User: What is the target?

Advisor: It is a heme-binding protein from Actinomycetes, possibly a single domain of it.

User: The binder is a 94-residue helical minibinder.

Target sequence: MSTLNLETTARIVAAGREAATGIGVAMSIAIVDPAGNLVEFQRMDGAWLGSVDIAQRKARTSALFPMPSSVLGEMSQPGGPIYGIETSNGGLVSFGGGFPLAAADGTVIGAVGVSGGLVEQDVAVAEAVVKAV

Starting binder sequence: SARRELYENFQKLPEAYAKDAEGAIKYLEKILEVLEKMARDESEAGVSIAQLEFLIQFAESLYEKTNDPEQKRRLSEIIARSAELIAEIRRASQ

Predicted complex (target, then binder):
Amino acid sequence: MSTLNLETTARIVAAGREAATGIGVAMSIAIVDPAGNLVEFQRMDGAWLGSVDIAQRKARTSALFPMPSSVLGEMSQPGGPIYGIETSNGGLVSFGGGFPLAAADGTVIGAVGVSGGLVEQDVAVAEAVVKAV
Amino acid sequence: SARRELYENFQKLPEAYAKDAEGAIKYLEKILEVLEKMARDESEAGVSIAQLEFLIQFAESLYEKTNDPEQKRRLSEIIARSAELIAEIRRASQ
């Protein structure tokens, strides 16, 4: 699996929904390409309104700086080397729930962002999406 | 691929930074080399200005903190090369 296509994105988002259902939390799940363009978005019934934008911004963070969104956040703390980077690129979200998506050969093919629960819950759901790739 | 190499180096940078400045500088240099290679390769669209601005900001932060003249020189070079590549990208995208 070397690129994101509709069938792949539908399958990996479904894995995220299954994980979210398993923990009892409604999520917004976004998939972007390596440039940060939206490829797929799903809002589970009951996911709170703010999660829609946050999921998309987490995905963009992890596509642009191909690292988990929480890792960027660690470096953007006061005194950190990229403090304040969140105000760039139209606004970034740098807490947990965003991850790069990589093909079997390690090539980044996009990123996922998940929001709707506690940060740890968002991370668990996003990890399920990553595993399904 | 260049995107795989970029991903690998971005992933290692936070861990290297946590250990010491030398490790961080090493991975900033590697990331910049990959971005410069991608910019020259017609098959690899879209070196991101955002990634180069990340390098500049990171390198500026380390520059202010280190007293090692060689590290300052390497950081200055990262900043200058990143800025030049941004200028090239802006000219090419008009």

Where does it sit?

Advisor: Its first and third helices lie over a largely nonpolar, loop-rich surface, including target residues Leu64 to Met67, Gly79 to Ile85 and Asp105 to Val108. All structures and outcomes here are computed predictions, not measurements.

User: Is Arg3Leu+Tyr7His predicted to make this a better binder?

Advisor: No, a worse one. In the binder's first helix, Arg3 packs against target Pro34 and hydrogen-bonds to the Val108 backbone, whereas leucine reaches only target Met1. His7 keeps tyrosine's contacts with target Pro66 and Val108 but loses Pro100. Either loss could be responsible.

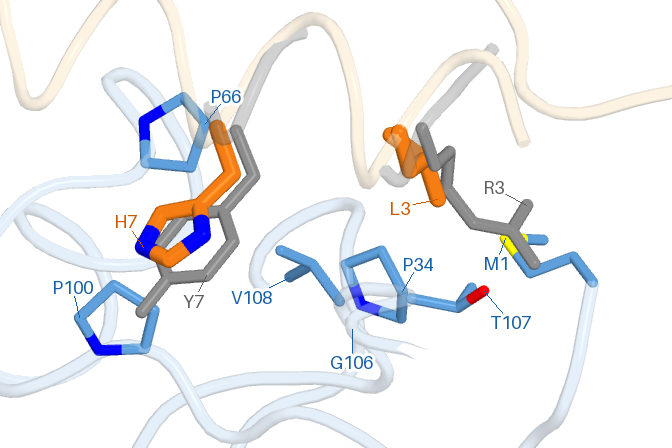
Arg3Leu+Tyr7His near target Pro34, Pro66, Pro100 and Val108, with old side chains gray, new ones orange and target residues blue. Each close-up shows one of several predicted models, with close polar atoms joined by dashes; some don't hold up in repeat predictions, and the text doesn't count them.

User: Does Arg4Leu reduce the predicted affinity?

Advisor: Yes, it reduces it. Binder Arg4 rests against target Gly106 and Thr107, and with leucine there is no reliable pose. This polar loop may prefer a polar neighbour.

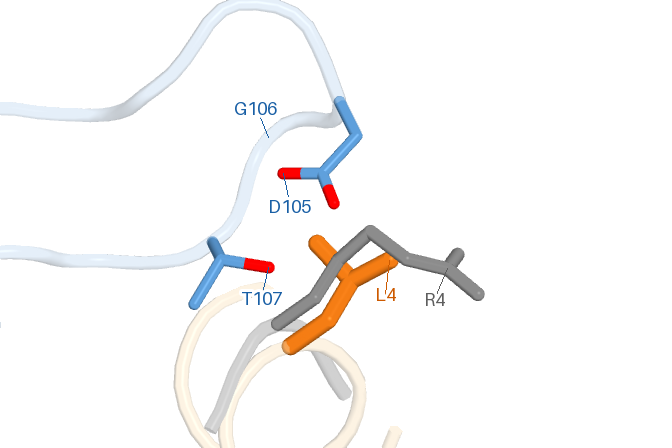
Arg4Leu beside target Asp105, Gly106 and Thr107.

User: What is the net effect of Ser43Ala+Val47Ala?

Advisor: A predicted gain in binding, so this candidate becomes the baseline. Binder loop position 43 makes no lasting contact either way. In the third helix, Ala47 grazes target Pro34 and Leu64, where valine had no stable contact. A smaller residue may fit more easily, but the two mutations' contributions cannot be separated.

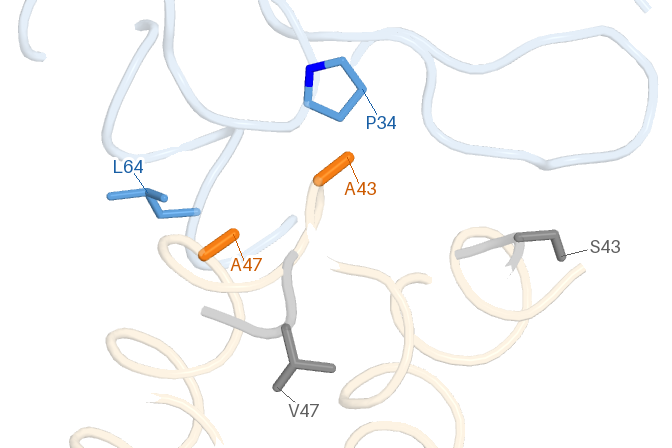
Ser43Ala+Val47Ala near target Pro34 and Leu64, with the old binder laid onto the new pose.

User: Does Tyr7Leu improve binding?

Advisor: No, it is predicted to be far worse. The binder's tyrosine ring covers target Pro66, Pro100 and Val108, and the leucine candidate has no dependable pose. In this baseline, the smaller side chain may provide too little packing.

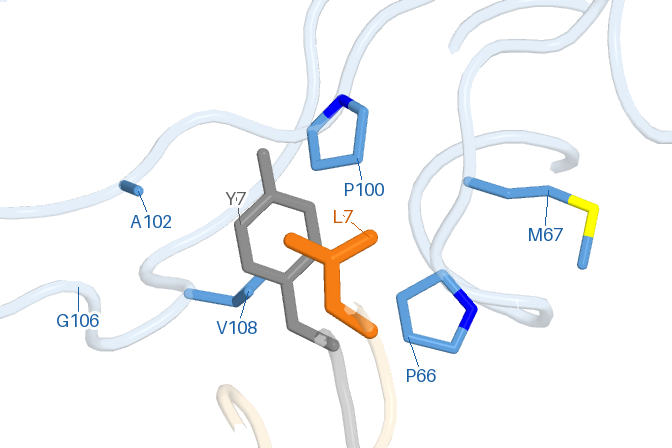
Tyr7Leu among target Pro66, Pro100 and Val108.

User: Does Phe54Glu+Phe58Trp weaken binding?

Advisor: Yes, greatly, in the prediction. On the third helix, binder Phe54 lies against target Phe65, Ile82 and Ile85, and binder Phe58 against target Met75, Pro81 and Ile82. No trustworthy pose remains. A charge among nonpolar groups is probably costly, and tryptophan may add crowding.

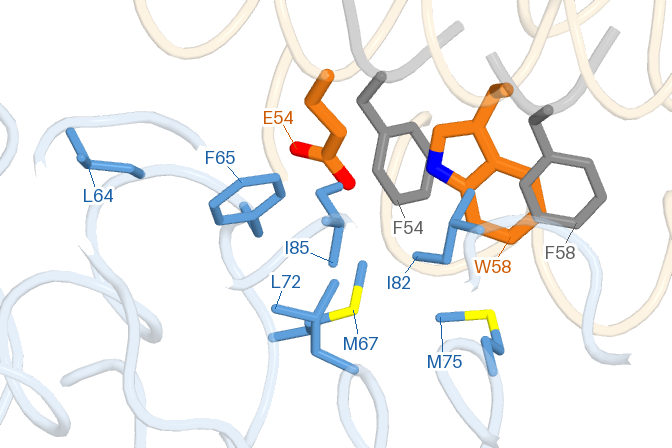
Phe54Glu+Phe58Trp with target Phe65, Met75, Ile82 and Ile85.

User: What does Gln11Leu do overall?

Advisor: It gives a predicted loss in binding. Binder Gln11 only brushes target Pro66, and leucine only brushes Pro66 and Pro68. Binder Leu6 gains target Pro66, but binder Phe10 loses target Phe65, perhaps a poor trade.

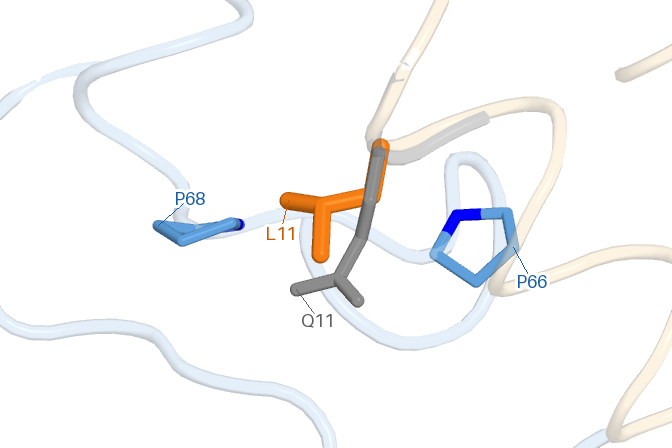
Gln11Leu near target Pro66 and Pro68.

User: Does Ala21Pro make a better binder?

Advisor: Yes, the prediction says so, and it joins the baseline. Neither residue holds a contact with the target. Elsewhere, binder Pro14 gains target Met67 while binder Ala50 loses target Phe65. Proline may steady the start of the second helix, but the contacts leave the gain unexplained.

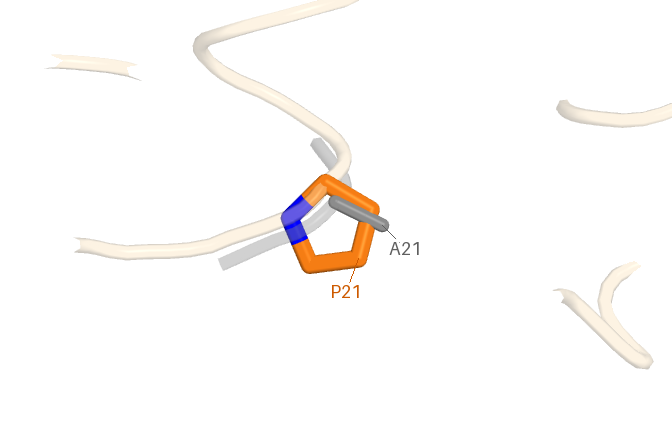
Ala21Pro, with no target residue close enough to be drawn.

User: Does Glu44Leu+Gln57Ile lower the affinity?

Advisor: Yes, predicted affinity falls. Binder Leu44 reaches target Pro34 and Ala35, where glutamate had no lasting contact. Binder Ile57 keeps target Ile82 but cannot make glutamine's hydrogen bond to the Tyr83 backbone. That loss may matter, though packing also rearranges along both contacting helices.

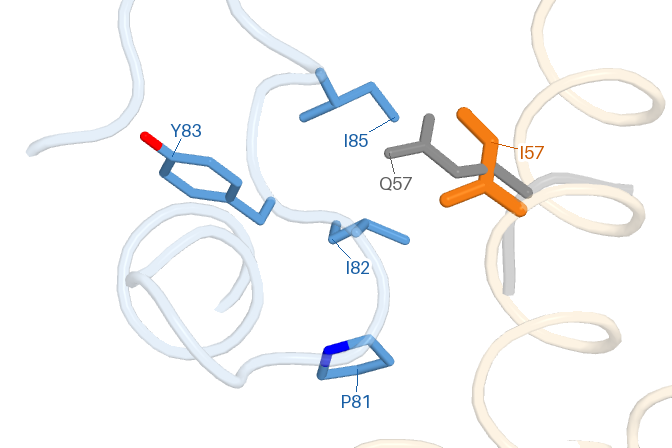
Gln57Ile beside target Ile82 and Tyr83.

User: What is the net effect of Tyr7Leu+Glu44Leu?

Advisor: A gain in predicted binding, and both mutations are kept. Binder Leu7 retains target Pro66, Pro100 and Val108, giving up tyrosine's contact with Ala102 in this baseline. Binder Leu44 again covers target Pro34 and Ala35, while binder Arg3 gains target Thr107 and binder Leu6 gains target Pro66.

Tyr7Leu alone was strongly unfavorable earlier, so context evidently matters. The extra nonpolar anchor at binder position 44 may compensate, but Pro21 is also present now.

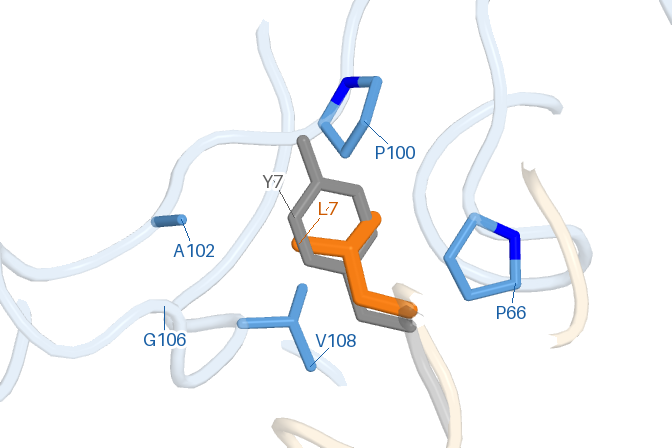
Tyr7Leu with target Pro66, Pro100, Ala102 and Val108.

User: Is the Ser48Asn candidate a better binder?

Advisor: Yes, it is predicted to be, and it becomes the baseline. Neither side chain at this third-helix position contacts the target consistently. Nearby, binder Ala50 regains target Phe65, so the benefit may be indirect.

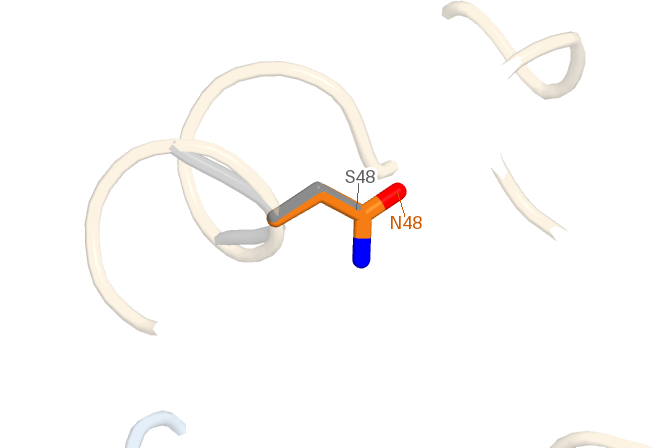
Ser48Asn, with no target residue near enough to show.

User: Does Tyr17Trp cost any affinity?

Advisor: Yes, predicted affinity drops. In the first helix, tryptophan adds target Gly80 to tyrosine's contact with Pro81, and binder Arg3 and Phe54 gain contacts too. However, binder Phe10, Pro14 and Phe58 lose target Phe65, Met67 and Met75, respectively. The larger ring may disturb the fit.

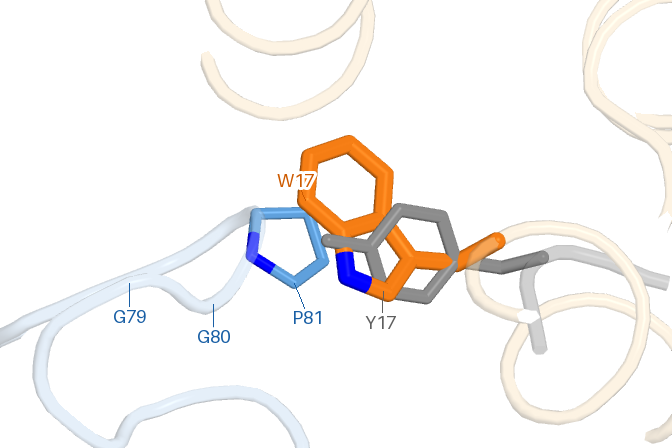
Tyr17Trp against target Gly80 and Pro81.

User: How does Arg4Glu change binding overall?

Advisor: It has essentially no predicted effect, so arginine stays. Binder Glu4 keeps target Gly106 and adds Asp105. Given leucine's earlier result, polarity seems more important here than the sign of the charge.

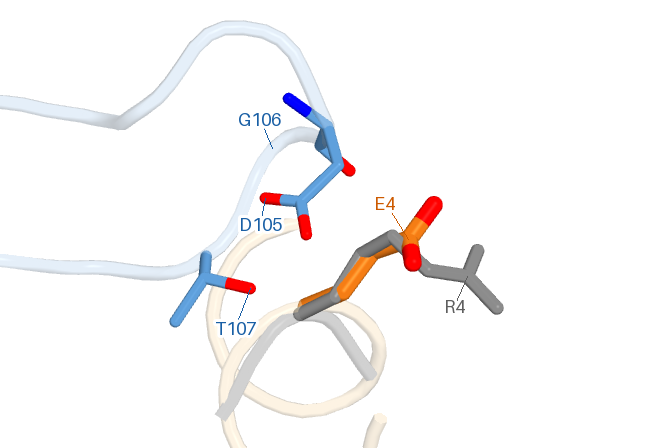
Arg4Glu beside target Asp105 and Gly106.

User: Does Phe10Glu make the binder better?

Advisor: No, predicted binding is much worse. Binder Phe10 spans target Phe65, Pro66 and Met67, while glutamate keeps only Met67. The pose shifts, and binder Ser1 and Arg3 lose their hydrogen bonds to target Thr107 and Val108. The nonpolar ring probably holds the first helix in place.

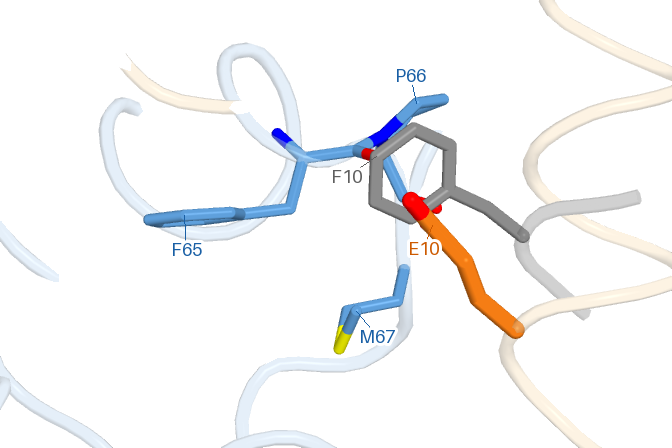
Phe10Glu with target Phe65, Pro66 and Met67.

User: Does Ala47Glu+Phe54Leu reduce affinity?

Advisor: Yes, sharply, according to the prediction. Binder Ala47 lightly touches target Pro34, Ala35 and Leu64, and binder Phe54 sits against target Phe65, Ile82 and Ile85. The candidate has no convincing pose. Glutamate may be too large and charged for the first spot, or leucine too small for the second.

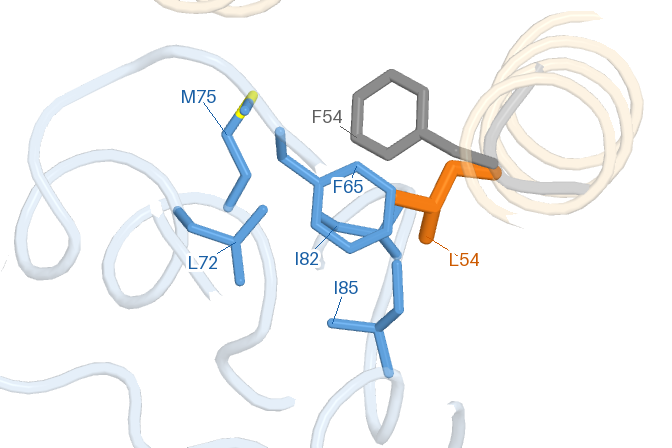
Phe54Leu near target Phe65, Ile82 and Ile85, with the candidate laid onto the earlier design's pose.

User: What is the net result of Leu44Ile?

Advisor: A loss in predicted binding. Leucine in this binder loop covers target Pro34 and Ala35, but isoleucine only skims Ala35. Binder Arg3 also loses its hydrogen bond to target Val108. Both side chains are nonpolar, so isoleucine's branching nearer the backbone probably fits less well.

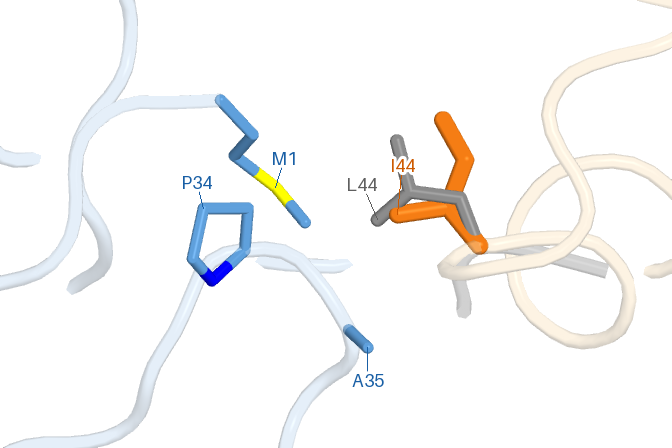
Leu44Ile beside target Pro34 and Ala35.

User: Does Leu7His+Phe54Asn give a better binder?

Advisor: No, a far worse one is predicted, with no reliable pose. Binder Leu7 packs against target Pro66, Pro100 and Val108, and binder Phe54 against target Phe65, Ile82 and Ile85. Both nonpolar patches now receive polar side chains, a likely mismatch, though the blame cannot be divided.

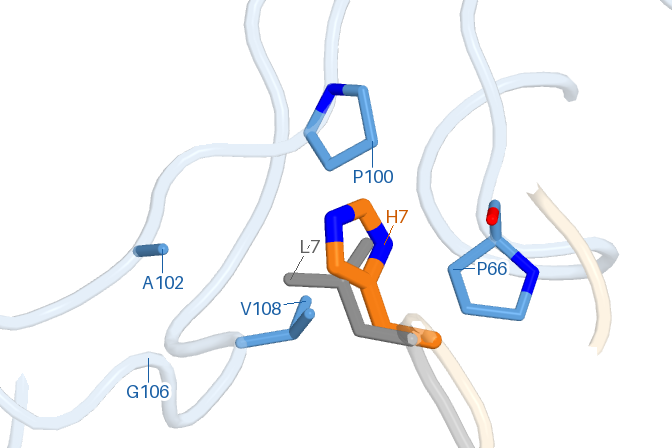
Leu7His among target Pro66, Pro100 and Val108.

User: Does Arg3Asn weaken binding?

Advisor: No, predicted affinity stays about the same, and the baseline stands. Binder Asn3 keeps the contact with target Thr107 and the hydrogen bond to the Val108 backbone, and adds packing against Val108. Binder Ser1 loses its bond to target Thr107. Position 3 apparently needs no positive charge.

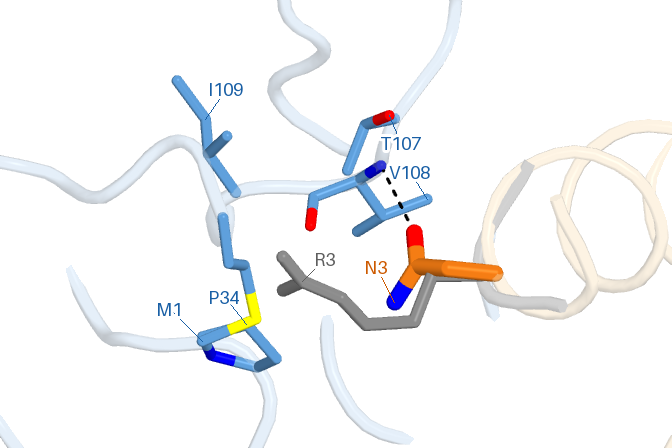
Arg3Asn beside target Thr107 and Val108.

User: What is the overall effect of Lys65Arg?

Advisor: No real change is predicted, so lysine remains. On the binder's third helix, either side chain hydrogen-bonds to the backbone of target Gly79, which probably makes them interchangeable. Binder Leu7 loses target Val108 without evident cost.

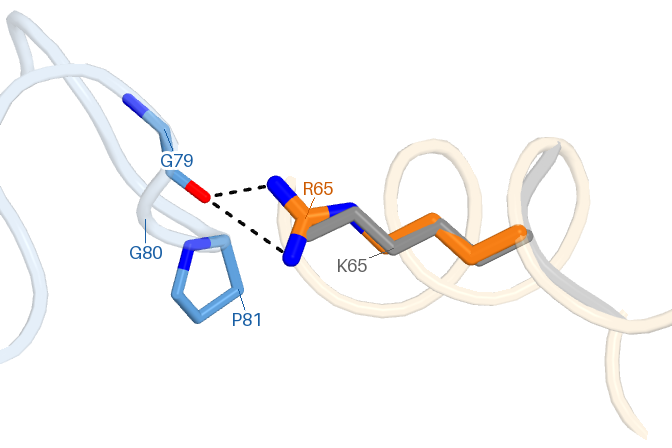
Lys65Arg near target Gly79, Gly80 and Pro81.

User: Which design is best overall?

Advisor: The one carrying Tyr7Leu+Ala21Pro+Ser43Ala+Glu44Leu+Val47Ala+Ser48Asn. It is predicted to bind far better than the start, with a confidently modelled interface.

Final binder sequence: SARRELLENFQKLPEAYAKDPEGAIKYLEKILEVLEKMARDEALAGANIAQLEFLIQFAESLYEKTNDPEQKRRLSEIIARSAELIAEIRRASQ

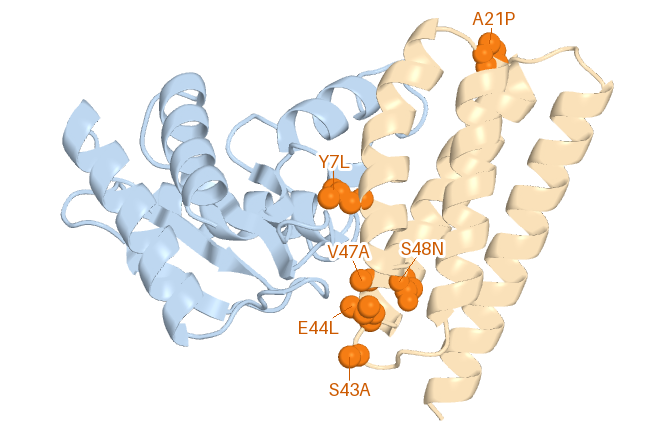
The whole final complex, with the target pale blue, the binder pale orange and side chains that differ from the start as orange spheres.

User: What does this target want from a binder?

Advisor: The predictions favor well-fitted nonpolar side chains at the centre. Binder Phe10 covers target Phe65 to Met67, while binder Phe54 and Phe58 cover the patch around target Ile82, although those two were only mutated alongside other changes. Binder position 44 prefers leucine to isoleucine against target Pro34 and Ala35. Position 7 takes tyrosine, or leucine in the later design with Pro21 and Leu44. Binder Ala47, Pro21 and Asn48 accompany predicted gains despite little or no contact.

Around the edge, the predictions favor polar binder residues: arginine or asparagine at 3, Gln57, and lysine or arginine at 65 hydrogen-bond to the target backbone, and position 4 accepts either charge. They disfavor charged or polar replacements in the nonpolar centre, leucine at binder positions 4 and 11, and tryptophan at 17.